Side-chain replacements in a minibinder against a thioesterase

Our target was a thioesterase from Oceanospirillaceae, or possibly one domain of it: MDYSWSHPPAHTLTQTVTAEHIDVLGHANNCEYPKWMEAAAWSHCQALELPFERWQQIGFAWVARHTEVDYWWPAMQGDELVIGTWIGDTDGRLSMTRHYEIVRASDGKRLASGHTRWVCINLSSQKPARMPAEFKAAFFPQGVE

We began with this 66-residue minibinder: QKPPKYRYFDFELGGFKFSVALPSDDKEIELETSAERKKNGTIRFTAELKSDGETYTFIVNIPLNR

In silico complex, binder last:
Amino acid sequence: MDYSWSHPPAHTLTQTVTAEHIDVLGHANNCEYPKWMEAAAWSHCQALELPFERWQQIGFAWVARHTEVDYWWPAMQGDELVIGTWIGDTDGRLSMTRHYEIVRASDGKRLASGHTRWVCINLSSQKPARMPAEFKAAFFPQGVE
Amino acid sequence: QKPPKYRYFDFELGGFKFSVALPSDDKEIELETSAERKKNGTIRFTAELKSDGETYTFIVNIPLNR
Repeated sequence: MDYSWSHPPAHTLTQTVTAEHIDVLGHANNCEYPKWMEAAAWSHCQALELPFERWQQIGFAWVARHTEVDYWWPAMQGDELVIGTWIGDTDGRLSMTRHYEIVRASDGKRLASGHTRWVCINLSSQKPARMPAEFKAAFFPQGVE
Repeated sequence: QKPPKYRYFDFELGGFKFSVALPSDDKEIELETSAERKKNGTIRFTAELKSDGETYTFIVNIPLNR
């Protein structure tokens, strides 16, 4: 990646800002940024062979308990965005933090950044639970502390 | 595009729209929001959503000087 990421992303997704994204003020509607971040997270999970169908098969899922987003600059129609995402800290049992940065391809400017703390839940009980080995292997291939 | 069959609760915070996937659709939802101006000129919006004994926190930071 040619951009000045605060941490090398594990996965990237591109997004073109189109007229359908633009609000009456002439910049990308605020509602689009969380959607773009979520799409990058799903794209990363797809690449790890962990689509939602696989979560259902193993009986566990992730729920976002804490989300924080910093909005630095507006995106404009015609901007090409690169959404980078990576997994940061974990407690080694049931939670992990996913990070996002959105940059504009034309000048490398960081438009937004954020993170989400995900908690693993057992789908049958709908309660927090230790993440299964398959999640650990996919998100932490170097192991957990 | 959204994950399959959770209850989705939509709300706004700081001019941004969120859609929260909750694991159960039959529990009460309580939402409280606040805003704080930080010393560096940033406005920080916070939402706390409570459902089924769990708390979900959302924060949006917007610098005023951009």

Every structure and binding outcome here came from prediction, not laboratory measurement.

The site centred on an exposed target strand running through R65 to Y71. The binder's fifth strand lay alongside it, joined by backbone hydrogen bonds from T57, I59 and N61. The binder's second strand reached the target's helix at N30, and its N-terminal loop approached the target's F52. Each design made one replacement in the running best.

Design 1. Binding after R44K was predicted to be about the same. Arginine, on the binder's fourth strand, had formed a salt bridge with the target's E68, while lysine kept the charge but found no lasting partner. That bridge therefore seemed dispensable. The starting binder remained the running best.

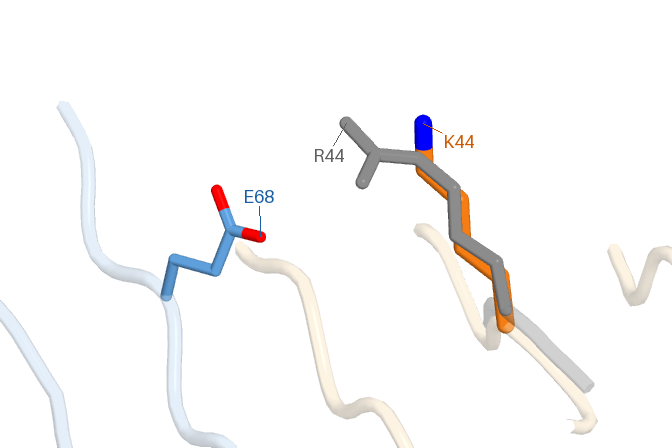
R44K beside the target's E68, with the old side chain gray, the new one orange and target residues blue. These views use one predicted model apiece and draw its polar contacts as dashes; the description keeps to bonds found in a majority of the models.

Design 2. With F18Y, the binder was predicted to hold the target more firmly. Phenylalanine, on the second strand, had only grazed the target's T67, whereas tyrosine settled against the target's P34. Aromatic rings stack well on proline, which may explain the gain. This became the running best.

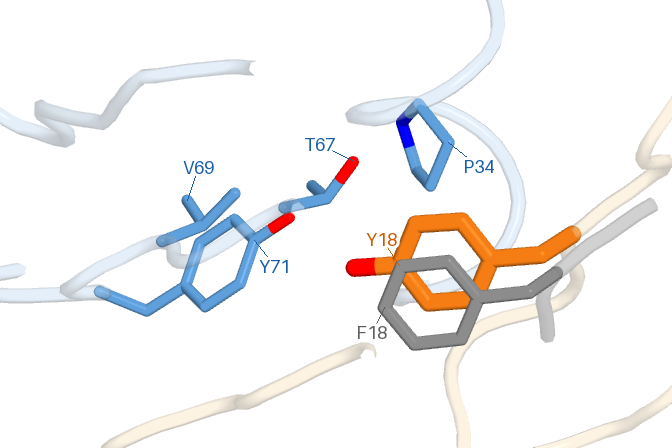
F18Y with the target's P34, T67, V69 and Y71.

Design 3. The takeaway for R44Y was that predicted binding deteriorated sharply. The salt bridge to the target's E68 was no longer possible, and the binder could not be placed reliably. Since lysine had also lost that bridge, the likelier trouble was a rigid, uncharged ring replacing a flexible, positive chain. We kept R44.

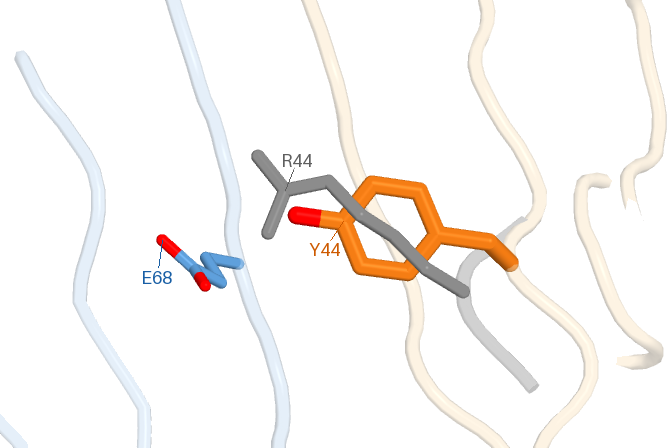
R44Y near the target's E68.

Design 4. Y6H was unfavorable for predicted binding. In the N-terminal loop, tyrosine had rested against the target's L123, but histidine merely brushed the target's F52. The smaller, more polar ring probably covered this hydrophobic surface less well. Y6 stayed.

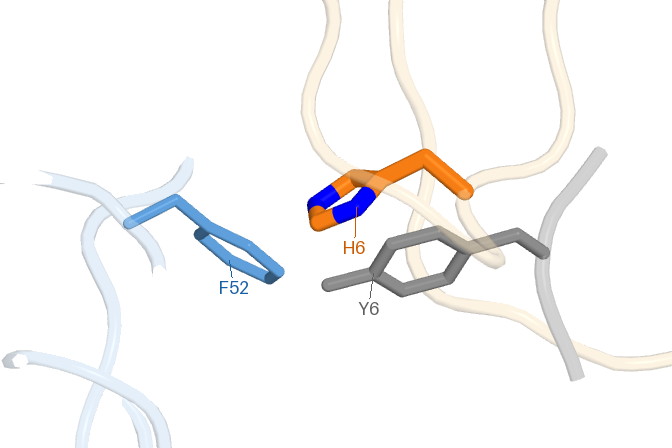
Y6H and the target's F52, with the old binder laid onto the new pose.

Design 5. I'd call K5Q a predicted winner for binding the target. Lysine, in the same loop, had leaned on the target's Q126. Glutamine instead met the target's F52, Q56 and L123, hydrogen bonding to Q56. Next door, the binder's Y6 left L123 and gained a hydrogen bond to the backbone of the target's W62. The neutral amide apparently reseated the loop, outweighing losses elsewhere. This became the running best.

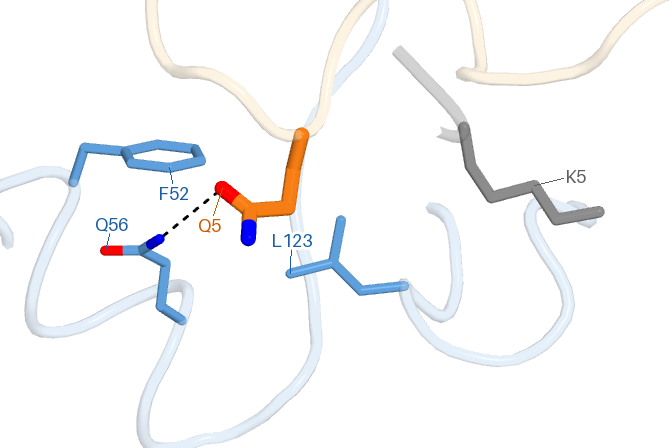
K5Q with the target's F52, Q56 and L123, the old binder laid onto the new pose.

Design 6. The predicted change in binding for Y18F was a large decrease. Restoring phenylalanine turned close contact with the target's P34 into glancing contact with P34 and T67. The hydroxyl thus mattered with either lysine or glutamine at binder position 5, perhaps by positioning the ring, since no hydrogen bond to the target appeared for it. We kept Y18.

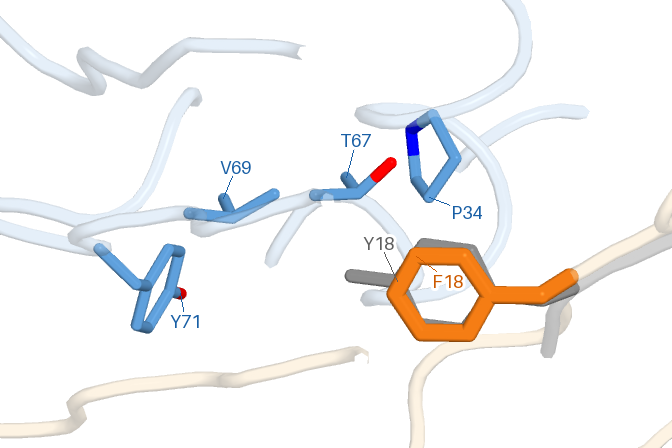
Y18F with the target's P34, T67, V69 and Y71.

Design 7. Binding after V60T was predicted to be weaker. Both residues, on the fifth strand, lay against the target's Y71, though the binder's Q5 now lost touch with the target's F52 and Q56. Threonine has nearly valine's shape, so I suspect its hydroxyl was unwelcome beside the aromatic ring. V60 stayed.

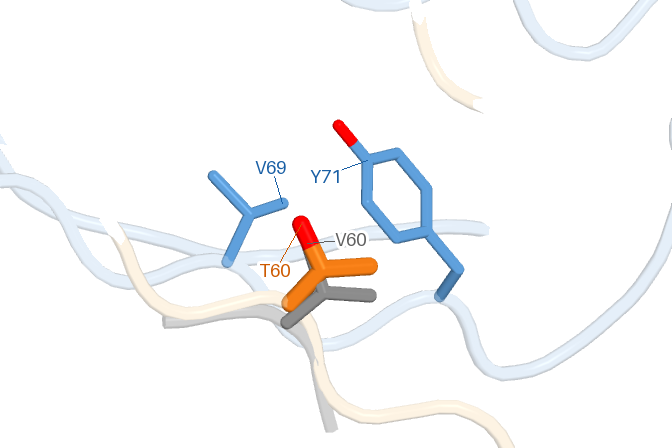
V60T beside the target's V69 and Y71.

Design 8. With I59R, the modelled binder held the target far less firmly. Arginine kept isoleucine's backbone hydrogen bonds to the target's T67 and V69 and its contact with E68, but formed no salt bridge. The contacts did not explain the drop; possibly isoleucine's β-branched shape had steadied the pairing strand. We kept I59.

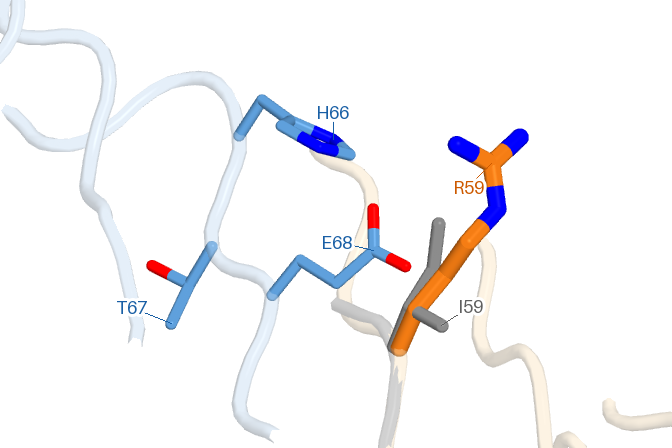
I59R with the target's H66, T67 and E68.

Design 9. For N61W, the takeaway was a steep deterioration in predicted binding. Asparagine had hydrogen bonded to the target's E68 and D70, while its backbone paired with V69 and Y71. With tryptophan, no trustworthy complex emerged. A bulky ring presumably could not stand in for a compact amide at this acidic spot. N61 stayed.

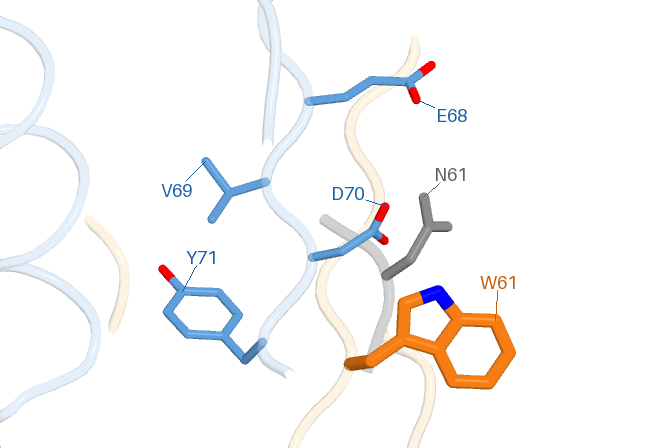
N61W with the target's E68, V69, D70 and Y71.

Design 10. F16D was strongly unfavorable for predicted binding. Phenylalanine, on the second strand, had nestled against the target's N30 and Y71. Aspartate sat near the target's similarly negative D23, and the binder shifted, losing several N-terminal loop contacts. Charge repulsion and the missing ring probably both contributed. We kept F16.

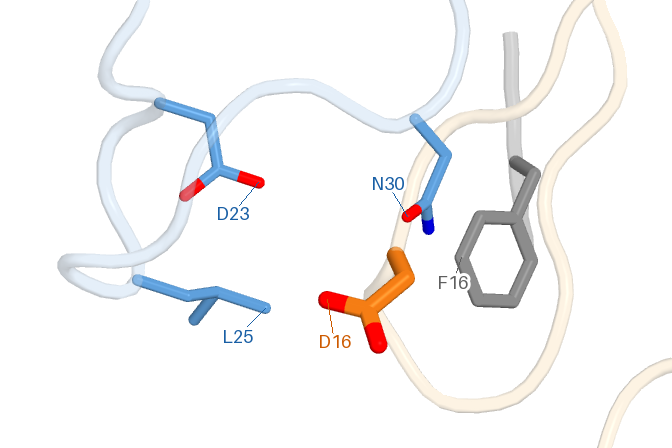
F16D with the target's D23, L25 and N30, the old binder laid onto the new pose.

Design 11. I'd call T55H a heavy loser in predicted binding. Threonine, on the fifth strand, had hardly reached the target's R65, yet histidine left the binder's placement uncertain. So faint a contact could scarcely explain this, and threonine may instead have supported the strand's shape. T55 stayed.

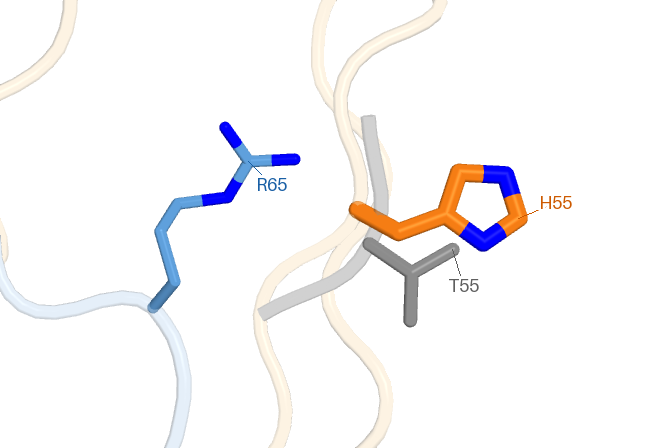
T55H near the target's R65.

Design 12. For T55R, the computed change in binding was a large decrease. Arginine, like threonine, only skimmed the target's R65, while the binder's distant P3 and Q5 lost contact with the target's F52. Repulsion from R65 was conceivable, but losing a strand-favoring threonine would account for the histidine result too. The running best was unchanged.

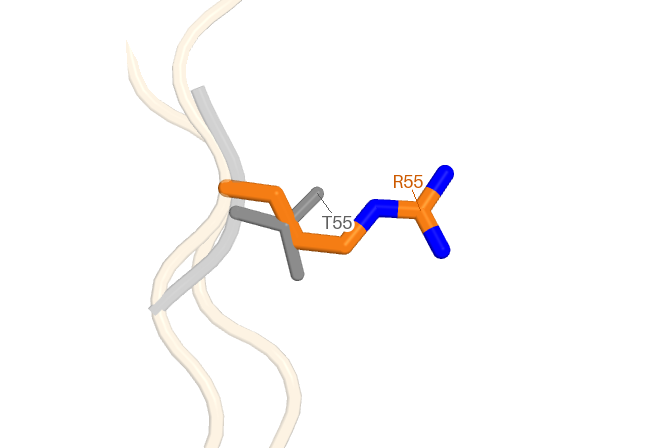
T55R, with no target residue close enough to be drawn.

Design 13. Binding after P3L was predicted to be stronger. Both residues, in the N-terminal loop, touched the target's W42 and F52, and the binder's F16 gained contact with the target's N29. With the local partners unchanged, my guess is that leucine's larger hydrophobic side chain fitted those rings better. This became the running best.

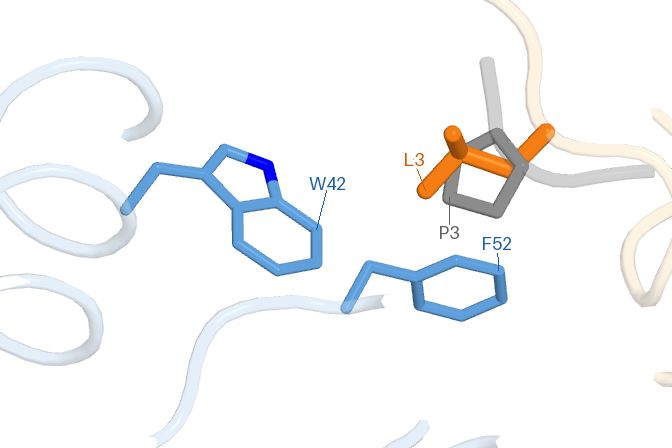
P3L against the target's W42 and F52.

Design 14. With E54Q, the binder was expected to hold the target less firmly. Glutamate, on the fifth strand, had lain along the target's R65 and formed a salt bridge, whereas glutamine offered only a hydrogen bond. Other contacts came and went, but the similar shapes pointed to charge as the difference. We kept E54.

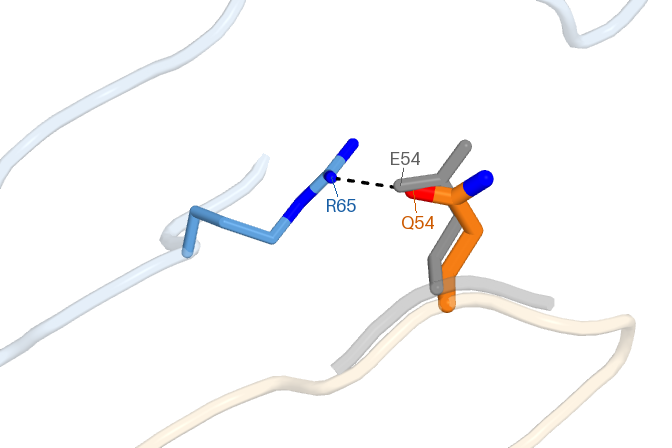
E54Q beside the target's R65.

Design 15. The takeaway for D52H was that predicted binding deteriorated badly. Aspartate, in the loop before the fifth strand, had formed a salt bridge with the target's K127. Histidine made no persistent contact, and the binder's N-terminal loop rearranged, with L3 leaving the target's W42. The charge pair seemed to be an anchor. D52 stayed.

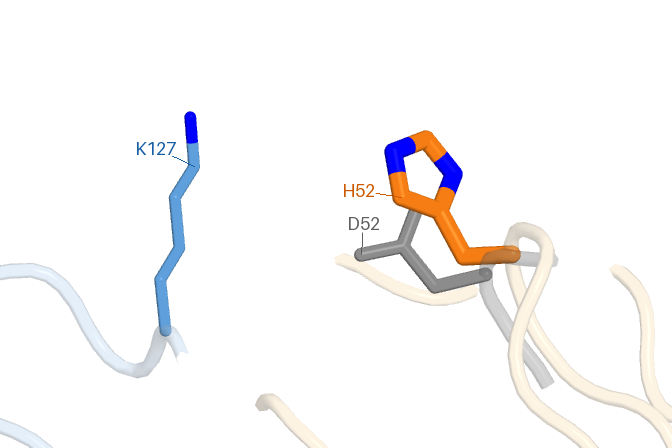
D52H near the target's K127.

Design 16. T57N was highly unfavorable for predicted binding. Asparagine preserved threonine's backbone hydrogen bonds to the target's R65 and T67 and its contact with H66, though the binder's N-terminal loop rearranged. The local contacts offered no explanation, but asparagine generally suits strands less well than threonine. We kept T57.

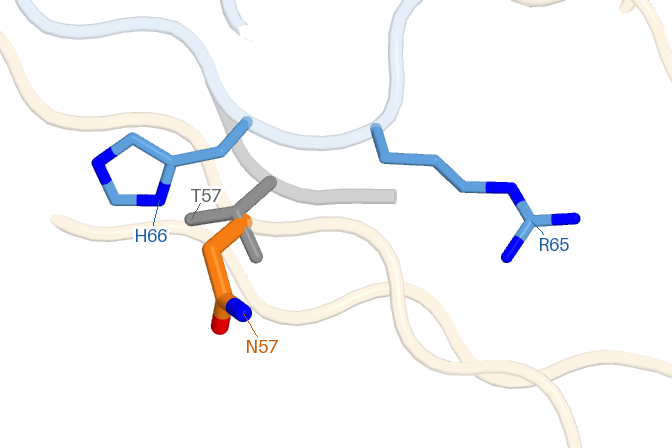
T57N with the target's R65 and H66.

The best design overall carried F18Y, K5Q and P3L. It had a confidently modelled interface and was predicted to bind far better than the start.

Its sequence was: QKLPQYRYFDFELGGFKYSVALPSDDKEIELETSAERKKNGTIRFTAELKSDGETYTFIVNIPLNR

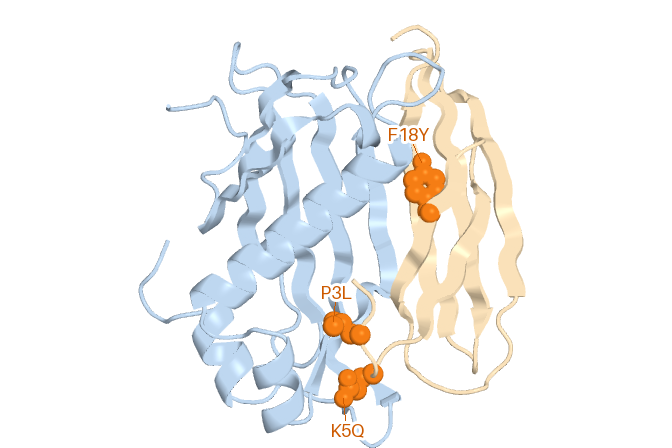
The final complex, with the target pale blue, the binder pale orange and the side chains that differ from the start as orange spheres.

So what did this target want? The predictions favored a binder strand paired with the target's R65 to Y71, with β-branched residues at binder positions 55, 57 and 59, hydrophobic valine at 60, and asparagine at 61 facing the target's E68 and D70. They favored acidic residues at binder positions 52 and 54, opposite the target's K127 and R65, while position 44 accepted arginine or lysine.

Around that strand, they favored binder F16 near the target's N30 and binder Y18 against its P34. The binder's N-terminal loop did best with L3, Q5 and Y6 covering the target's patch around W42, F52 and L123, with Q5 hydrogen bonding to the target's Q56.

The predictions argued against removing either acidic charge, placing an acid near the target's D23, putting bulky rings at binder positions 44 or 61, or making positions 6 or 60 more polar. They also disfavored giving up β-branching along the pairing strand, even where the side chain hardly met the target.